A tryptophan set in a loop is the most distinctive residue of this site on RecO, a DNA repair protein from Paracoccaceae. The site also includes arginines, an asparagine at a helix, and a loop carrying alanine, valine and threonine. The binder is a nanobody (VHH) of 120 residues.

Target sequence, possibly one domain of the protein: MLDALGADADWPLMYLRWEMMLLEEIGFGLDLTTCAVTGSREDLAYVSPRSGRAVSRNAAGEWADRLLPLPLCLMGQGGASAGEVADGLRLTGHFLNAWLAPQLGHRPLPEARRRLVELLARAR

Starting nanobody: QVQLVESGGGVVQPGRSLRLSCAASGFTSSTVAMGWYRQAPGKQRELVASIVISSGSTNYADSVKGRFTISRDNSKNTMYLQMNSLKPEDTAVYYCATYTFSGDLDYNYWGQGTQVTVSS

Predicted starting complex, target first:
């Protein structure tokens, strides 16, 4: 299955977008439109792991290492590199584990998902 | 403990000006920004203006851009909102707030609020 998908970067991006839609549909949507700190729409580079809101590079400053990277593919940019999709899946995985898993008996995310993220990270 | 005290609210006629002040104490190195929010009756609280402490970079809601100016006096730990050309739509309770990254991520700390009423 993954071999058939390895030649087309669009499939992993579609899966990432599906996870984003899943979070939204179950009431845990991320707010990526403006900076949580300043309200700016400019240079949104991170996501708060607590709130799921975007944070601009300027506002993050020295705190950037405590925030989740926001890859451009989630900002409506064109095709995405394997590394960007991997970063996106780490972002969505964080909130699936933090917000959804507790309501489902704290079961871990599927092993196949972990393998996908690792494959994309190595393919960069 | 961060403490925030607003002042300068009141009742004014349209077209006039007010200056809000926010006296702040108890800041830590993890406080990254200050801002003014407002909440009109029946509406959600909205960000009006913000200032990043390290850079001085500012941002404004579209509805107040060009009319309102946020500023800080570092020596007094005081933030100001100069509100010019006030409109009835600016009527709200105005809150001073800080944004802090601390060990558990991020928080806003809030003042008590000050009423601004622009009567036509």
């Amino acid at each position: 299955m993954l071999d058939a998908l390895g030649a087309d970067a669009d499939w992993p991006l579609m899966y990432l977008r599906w996870e984003m839609m899943l979070l939204e549909e179950i009431g845990f949507g991320l707010d990526l439109t403006t900076c949580a700190v300043t309200g700016s729409r400019e240079d949104l580079a991170y996501v708060s792991p607590r709130s799921g809101r975007a944070v601009s590079r300027n506002a993050a400053g020295e705190w950037a290492d405590r925030l989740l990277p926001l890859p451009l593919c989630l900002m409506g940019q064109g095709g995405a590199s394997a590394g960007e999709v991997a970063d996106g899946l780490r972002l969505t995985g964080h909130f699936l584990n933090a917000w959804l898993a507790p309501q489902l008996g704290h079961r871990p995310l599927p092993e196949a998902r972990r393998r996908l993220v690792e494959l994309l990270a190595r393919a960069r | 403990q961060v403490q925030l005290v607003e002042s300068g609210g009141g009742v004014v006629q349209p077209g006039r000006s007010l200056r809000l002040s926010c006296a702040a104490s108890g800041f830590t190195s993890s406080t990254v920004a200050m801002g003014w929010y407002r909440q009109a009756p029946g509406k959600q609280r909205e960000l009006v203006a913000s200032i990043v402490i390290s850079s001085g970079s500012t941002n404004y809601a579209d509805s107040v851009k060009g009319r309102f100016t946020i500023s800080r006096d570092n020596s007094k730990n005081t933030m100001y909102l100069q509100m010019n050309s006030l409109k009835p739509e600016d009527t709200a309770v105005y809150y001073c707030a800080t944004y802090t990254f601390s060990g558990d991520l991020d928080y806003n700390y809030w003042g008590q609020g000050t009423q601004v009423t622009v009567s036509s």

Every structure and binding outcome here is computed, and none is measured. Numbering runs sequentially along each chain, without an antibody scheme. Each step changes the binder's framework or its binding loops (CDR1 to CDR3) and is compared with the baseline, the best design so far.

Step 1. What follows from Ser30Tyr/Ser50Asp/Gly103Ala, one change in each CDR?

Result: Predicted affinity decreases sharply, and the baseline stays. The variant has no reliable placement on the target. In the baseline, binder Ser30 rests against target Trp63, binder Ser50 hydrogen-bonds to the backbone of target Thr38, and binder Gly103 grazes target Arg66. A carboxylate may suit that backbone poorly, but the changes cannot be judged separately.

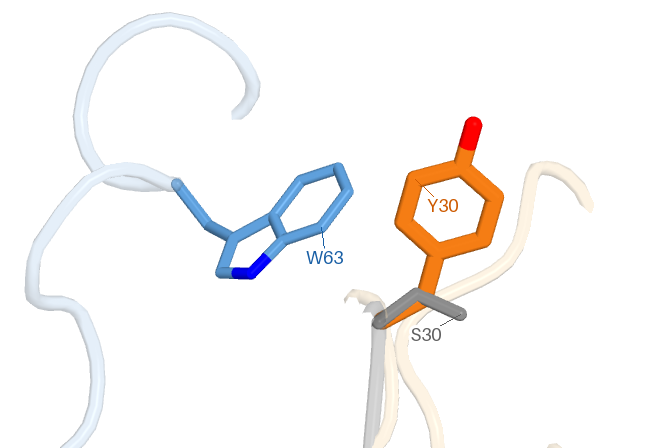
Ser30Tyr beside target Trp63, overlaid on the baseline pose, with the old side chain gray, the new one orange and the target blue. Dashes in these pictures mark polar contacts in a single prediction; the text goes by what most predictions agree on, which may be fewer bonds.

Step 2. How does Phe101Leu, in CDR3, compare?

Result: It comes out about level in the prediction and is not kept. Binder Phe101 lies against target Trp63 and Leu67, while leucine reaches only Trp63. A smaller hydrophobic group apparently suffices in this setting.

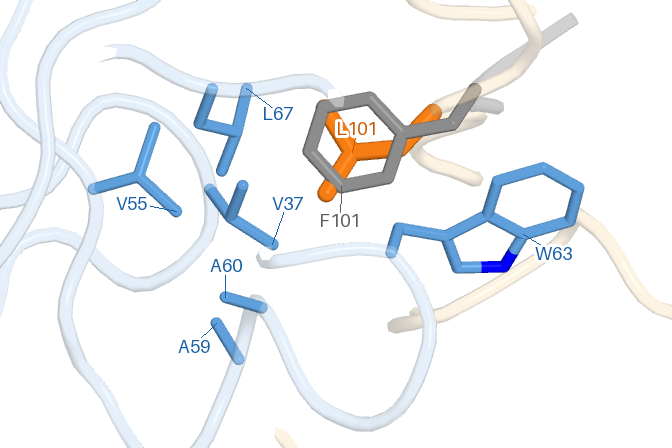
Phe101Leu among target residues including Trp63 and Leu67.

Step 3. What does Gly103Tyr do in CDR3?

Result: Predicted affinity is essentially unchanged, so glycine remains. The glycine only brushes target Arg66, and the tyrosine only brushes target Arg50. The added ring seems to find no surface to settle on.

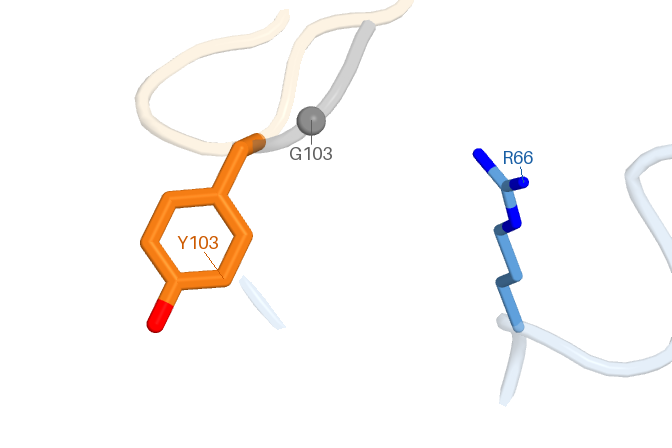
Gly103Tyr with target Arg66.

Step 4. Where does Asn59Val/Phe101Val/Ser102Ala, spanning CDR2 and CDR3, place the design?

Result: Far behind in the prediction, and the changes are dropped. No dependable pose emerges. Valine lacks the amide with which binder Asn59 bonds to the backbone of target Thr38, and it is much shorter than binder Phe101. Either loss could matter, whereas binder Ser102 has no stable contact to lose.

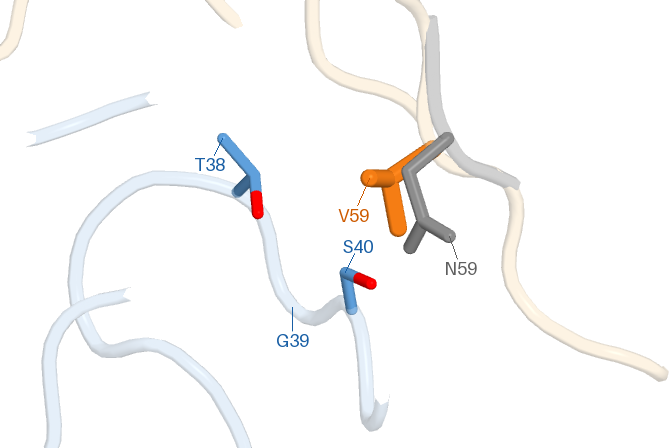
Asn59Val superimposed on the baseline pose, with target Thr38, Gly39 and Ser40.

Step 5. What is the effect of Val52Ile in CDR2?

Result: Predicted affinity increases, and this becomes the baseline. Binder Val52 scarcely reaches target Thr38 and Asn58, while isoleucine fits against both and against target Ala59. The extra carbon probably fills a small gap while preserving valine's branched shape.

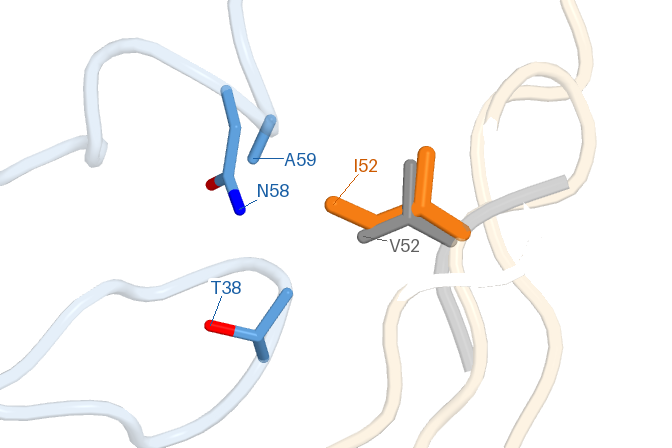
Val52Ile with target Thr38, Asn58 and Ala59.

Step 6. How does Ser30Gly/Leu105Asp, in CDR1 and CDR3, fare?

Result: The pair comes out ahead in the prediction and is carried forward. Binder Leu105 leans on target Arg50, and aspartate keeps that contact while adding a salt bridge. Binder Gly30 gives up most of the serine's contact with target Trp63. Charge pairing is a plausible explanation, though neither change is tested alone.

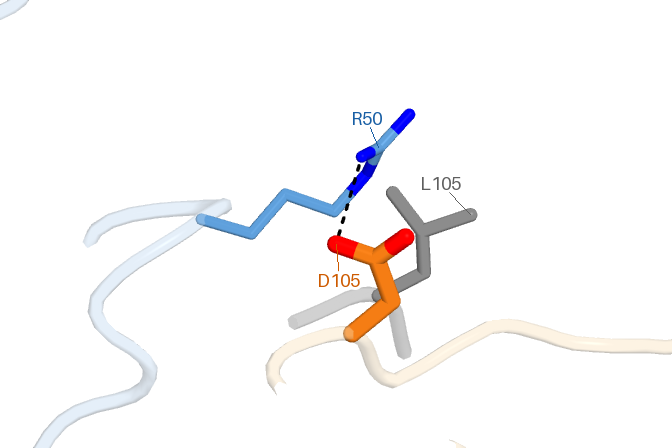
Leu105Asp with target Arg50.

Step 7. What happens with Asn59Lys/Asp106Leu, in CDR2 and CDR3?

Result: There is a large decrease in predicted affinity, and the baseline stands. The variant's position on the target is uncertain. Binder Asn59 bonds to the backbone of target Thr38, and binder Asp106 to target Ser48. Leucine's side chain cannot hydrogen-bond and lysine may be too long, so both anchors may be lost.

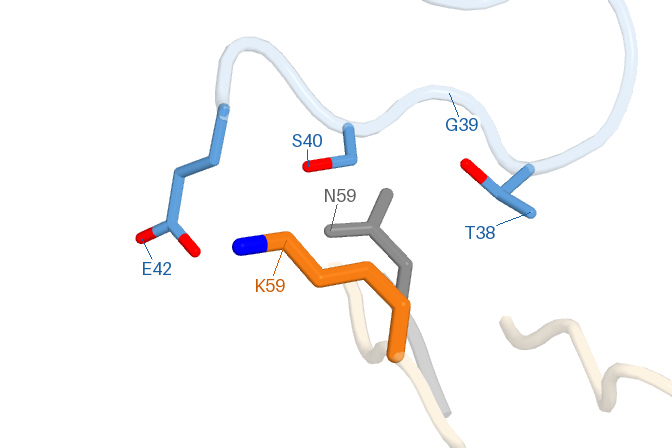
Asn59Lys with target Thr38, Gly39, Ser40 and Glu42.

Step 8. What does Val32Thr do in CDR1?

Result: It comes out behind in the prediction, so valine stays. Binder Val32 lightly touches target Val37, Ala59 and Trp63. Threonine bonds to the backbone of Ala59 and presses on Trp63. Other contacts shift too: binder Tyr37 gains a bond to the backbone of target Ala36, binder Tyr99 trades target Ala36 for Val55, and binder Asn59 leaves target Ser40. The rearrangement may cost more than the new bonds return.

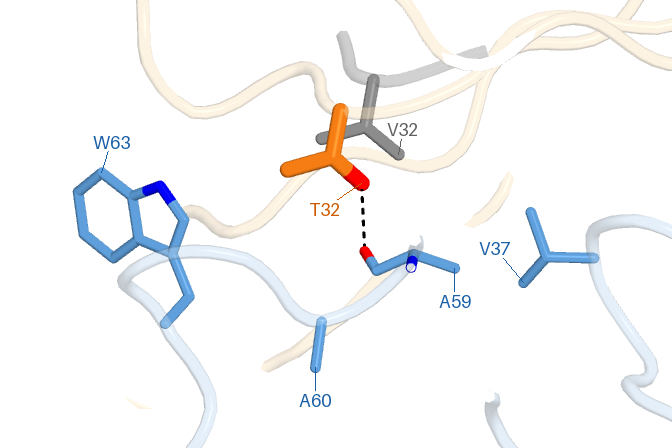
Val32Thr with target Val37, Ala59, Ala60 and Trp63.

Step 9. How does Gly103Asp, in CDR3, compare?

Result: Predicted affinity holds about steady, and the change is not adopted. In this baseline, the backbone of binder Gly103 hydrogen-bonds to target Arg66. Aspartate forms a salt bridge there instead, and binder Phe101 gains contact with target Val55. The exchange appears roughly even.

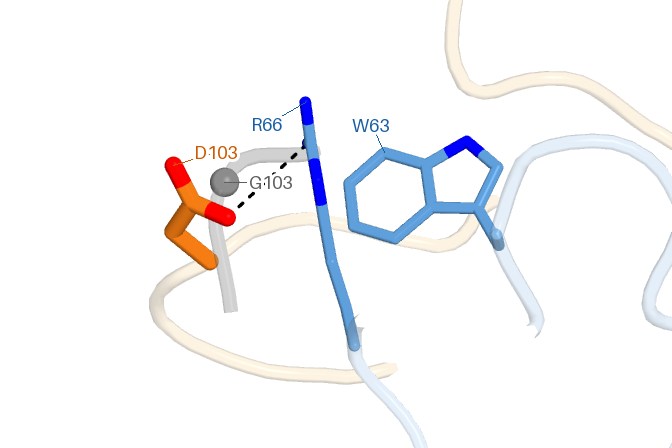
Gly103Asp with target Trp63 and Arg66.

Step 10. What follows from Ser55Asn/Ser57Gly/Asp104Tyr, across CDR2 and CDR3?

Result: Predicted affinity increases, and all three enter the baseline. Both binder serines bond to target Asn58 in the starting design, but by now Ser55 has no lasting contact and Ser57 only a faint one. Binder Asn55 restores a bond to Asn58, while Gly57 makes no regular contact. Binder Asp104 skims target Pro49 and Arg66, whereas tyrosine lies against Arg66, as aromatic rings often do with arginine. Binder Ile52 loses target Ala59. No single change can take the credit.

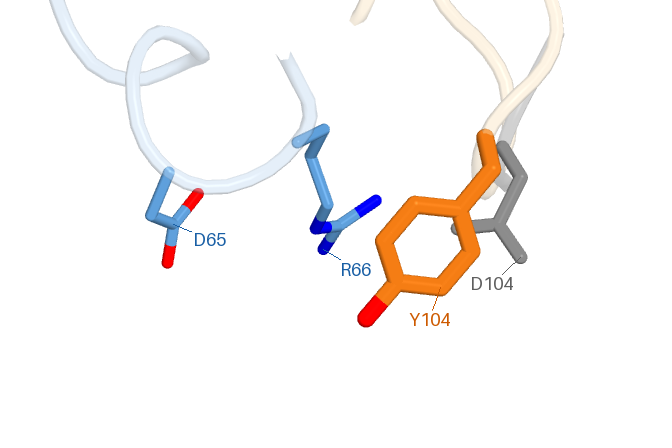
Asp104Tyr with target Asp65 and Arg66.

Step 11. What is the effect of Gly103Leu in CDR3?

Result: The variant falls behind in the prediction and is set aside. Leucine rests on target Arg66, but glycine's backbone bond to that residue disappears, as does the contact from binder Tyr104. Although binder Ile52 regains target Ala59, leucine seems to displace more useful partners of the arginine.

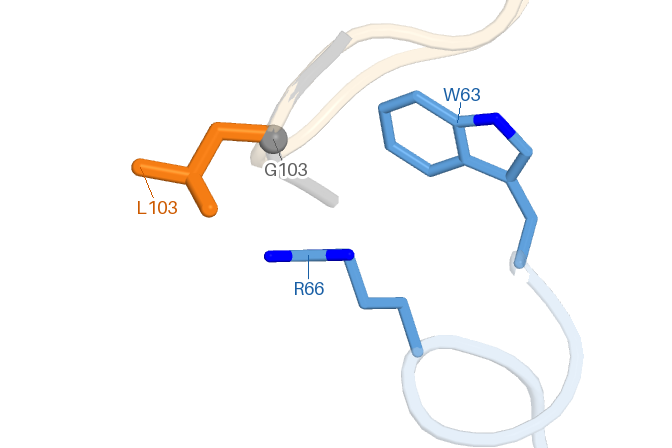
Gly103Leu with target Trp63 and Arg66.

Step 12. How does Asn55Leu/Tyr99Phe/Tyr104Asn, in CDR2 and CDR3, fare?

Result: Predicted affinity decreases greatly, leaving the baseline in place. Binder Leu55 touches target Asn58 without asparagine's hydrogen bond. Binder Asn104 only grazes target Pro49, Arg50 and Arg66, giving up the ring's close fit on Arg66. Binder Phe99 keeps the contacts with target Ala36 and Val37. This points toward positions 55 and 104, without ruling out a role for the lost hydroxyl at 99.

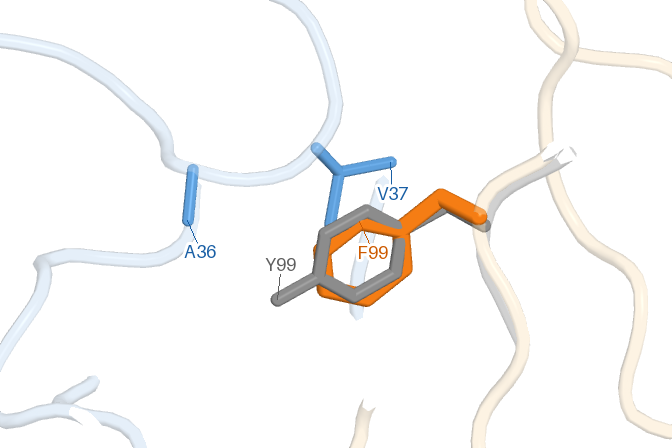
Tyr99Phe with target Ala36 and Val37.

Step 13. What happens with Ser50Asp/Ile52Leu/Asp106Asn, again in CDR2 and CDR3?

Result: It comes out far behind in the prediction and is discarded. No trustworthy pose is available to inspect. In the baseline, binder Ser50 and Ile52 both sit against target Thr38, and binder Asp106 bonds to target Ser48. Added charge and altered branching beside Thr38 may spoil the fit, but as in step 1, Ser50Asp is not isolated.

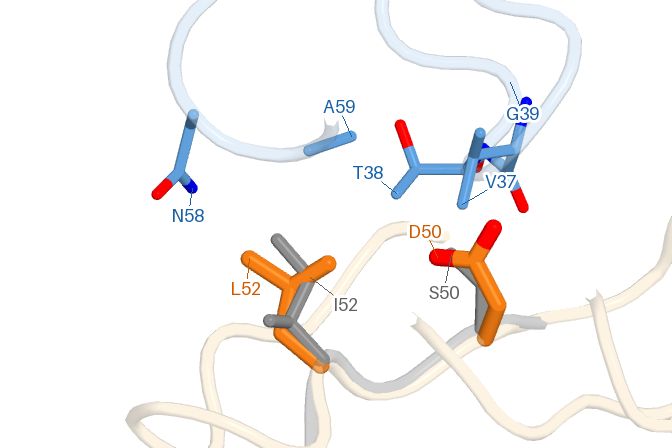
Ser50Asp/Ile52Leu overlaid on the baseline pose, with target residues including Thr38 and Asn58.

Step 14. Where does Tyr99Val/Phe101Ile, within CDR3, place the design?

Result: Far behind the baseline in the prediction, so both rings stay. Binder Val99 loses tyrosine's hold on target Ala36 and Val37, and binder Ile101 keeps target Trp63 but loses Leu67. Binder Leu47 also leaves target Thr38, and binder Gly103 loses its bond to target Arg66. New contacts, including a salt bridge from binder Asp106 to target Arg53, apparently cannot replace the lost packing.

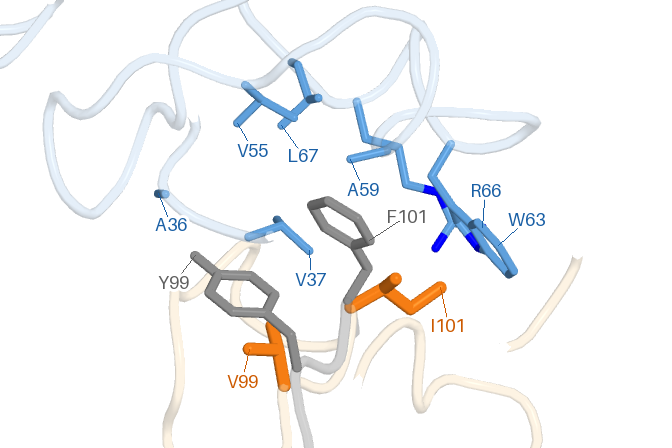
Tyr99Val/Phe101Ile with target residues including Ala36, Val37, Trp63 and Leu67.

Step 15. What does Asn59Tyr do in CDR2?

Result: Predicted affinity decreases, and asparagine is retained. Here binder Asn59 bonds to the backbone of target Thr38 and Gly39 and touches Ser40. Tyrosine lies against Thr38 and Ser40 without those bonds. This single change suggests that the loop's exposed backbone is better served by a compact amide than by a ring.

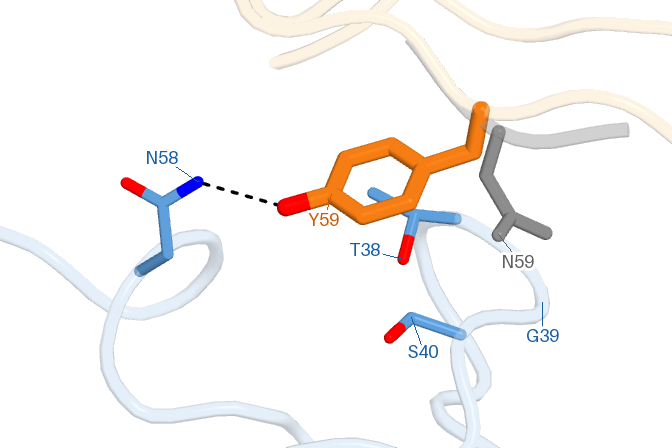
Asn59Tyr with target Thr38, Gly39, Ser40 and Asn58.

Step 16. How does Phe101Met, in CDR3, compare?

Result: The decrease in predicted affinity is large, and phenylalanine stays. Methionine still meets target Trp63 and Leu67, so the local contacts do not explain the drop. Binder Gly103 loses its bond to target Arg66, while binder Ile52 and Asn59 gain some packing. The flexible chain may shift CDR3. Losing the ring is not a sufficient explanation, since leucine is tolerated on the earlier baseline of step 2.

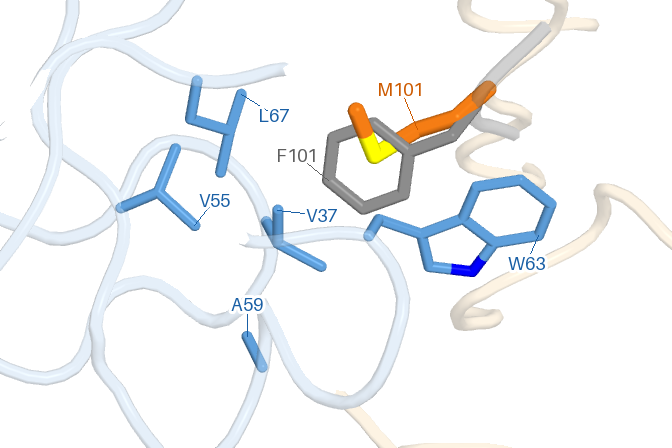
Phe101Met among target residues including Val55, Trp63 and Leu67.

Step 17. What follows from Asn59Arg/Asp105Gln/Asp106Ser, in CDR2 and CDR3?

Result: The variant trails far behind in the prediction and is not kept. It cannot be placed on the target with confidence. The changes replace the amide that bonds to target Thr38 and Gly39, along with the acidic groups beside target Arg50 and Ser48. Any of these losses could contribute, as could a more positive binder facing the target's arginines.

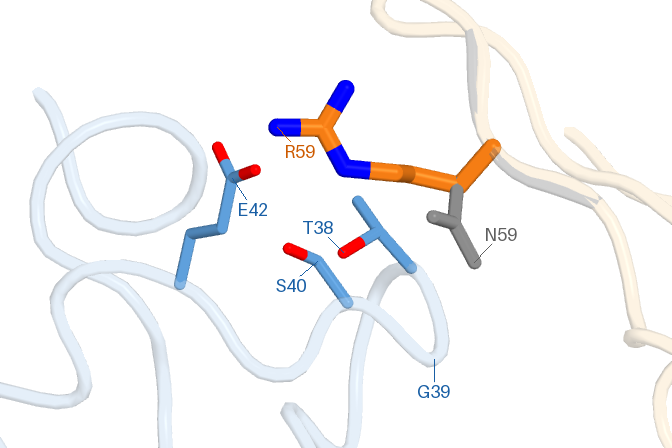
Asn59Arg superimposed on the baseline pose, with target Thr38, Gly39, Ser40 and Glu42.

The best design overall is the baseline set in step 10, which carries Ser30Gly/Val52Ile/Ser55Asn/Ser57Gly/Asp104Tyr/Leu105Asp. It comes out far ahead of the start in the prediction, and its interface is modelled with moderate confidence.

Final nanobody: QVQLVESGGGVVQPGRSLRLSCAASGFTSGTVAMGWYRQAPGKQRELVASIIISNGGTNYADSVKGRFTISRDNSKNTMYLQMNSLKPEDTAVYYCATYTFSGYDDYNYWGQGTQVTVSS

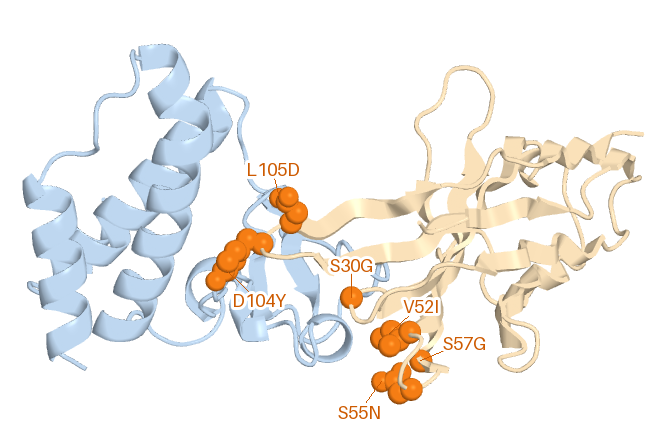
The whole final complex, with the target pale blue, the binder pale orange and side chains that differ from the start as orange spheres.

Against this target, the predictions favor a close fit to the loop from Ala36 to Ser40. Compact polar side chains, binder Ser50 and Asn59, bond to its backbone. Hydrophobic binder Leu47, in the framework, and Ile52 cover target Thr38, with isoleucine preferred over valine at 52. Binder Tyr99 lays a ring over target Ala36 and Val37, and binder Asn55 offers an amide to target Asn58.

Target Trp63 and Leu67 call for a well-shaped hydrophobic group at binder position 101: phenylalanine, or leucine in the one setting tried. Target Arg66 is met by the backbone of binder Gly103 and the ring of Tyr104. Acidic binder Asp105 and Asp106 face target Arg50 and Ser48 respectively, although the final model shows Asp105 in contact without its earlier salt bridge. The preferences at binder positions 50, 55, 99 and 104 to 106 rest on combined changes and are less certain, and position 47 is never varied.

In the binder, the predictions disfavor threonine at 32, tyrosine at 59, methionine at 101 and leucine at 103. They also disfavor combinations that shrink the rings at 99 and 101 or replace Ser50, Asn59 or Asp106. A new contact is best judged together with the hydrogen bonds and packing it displaces.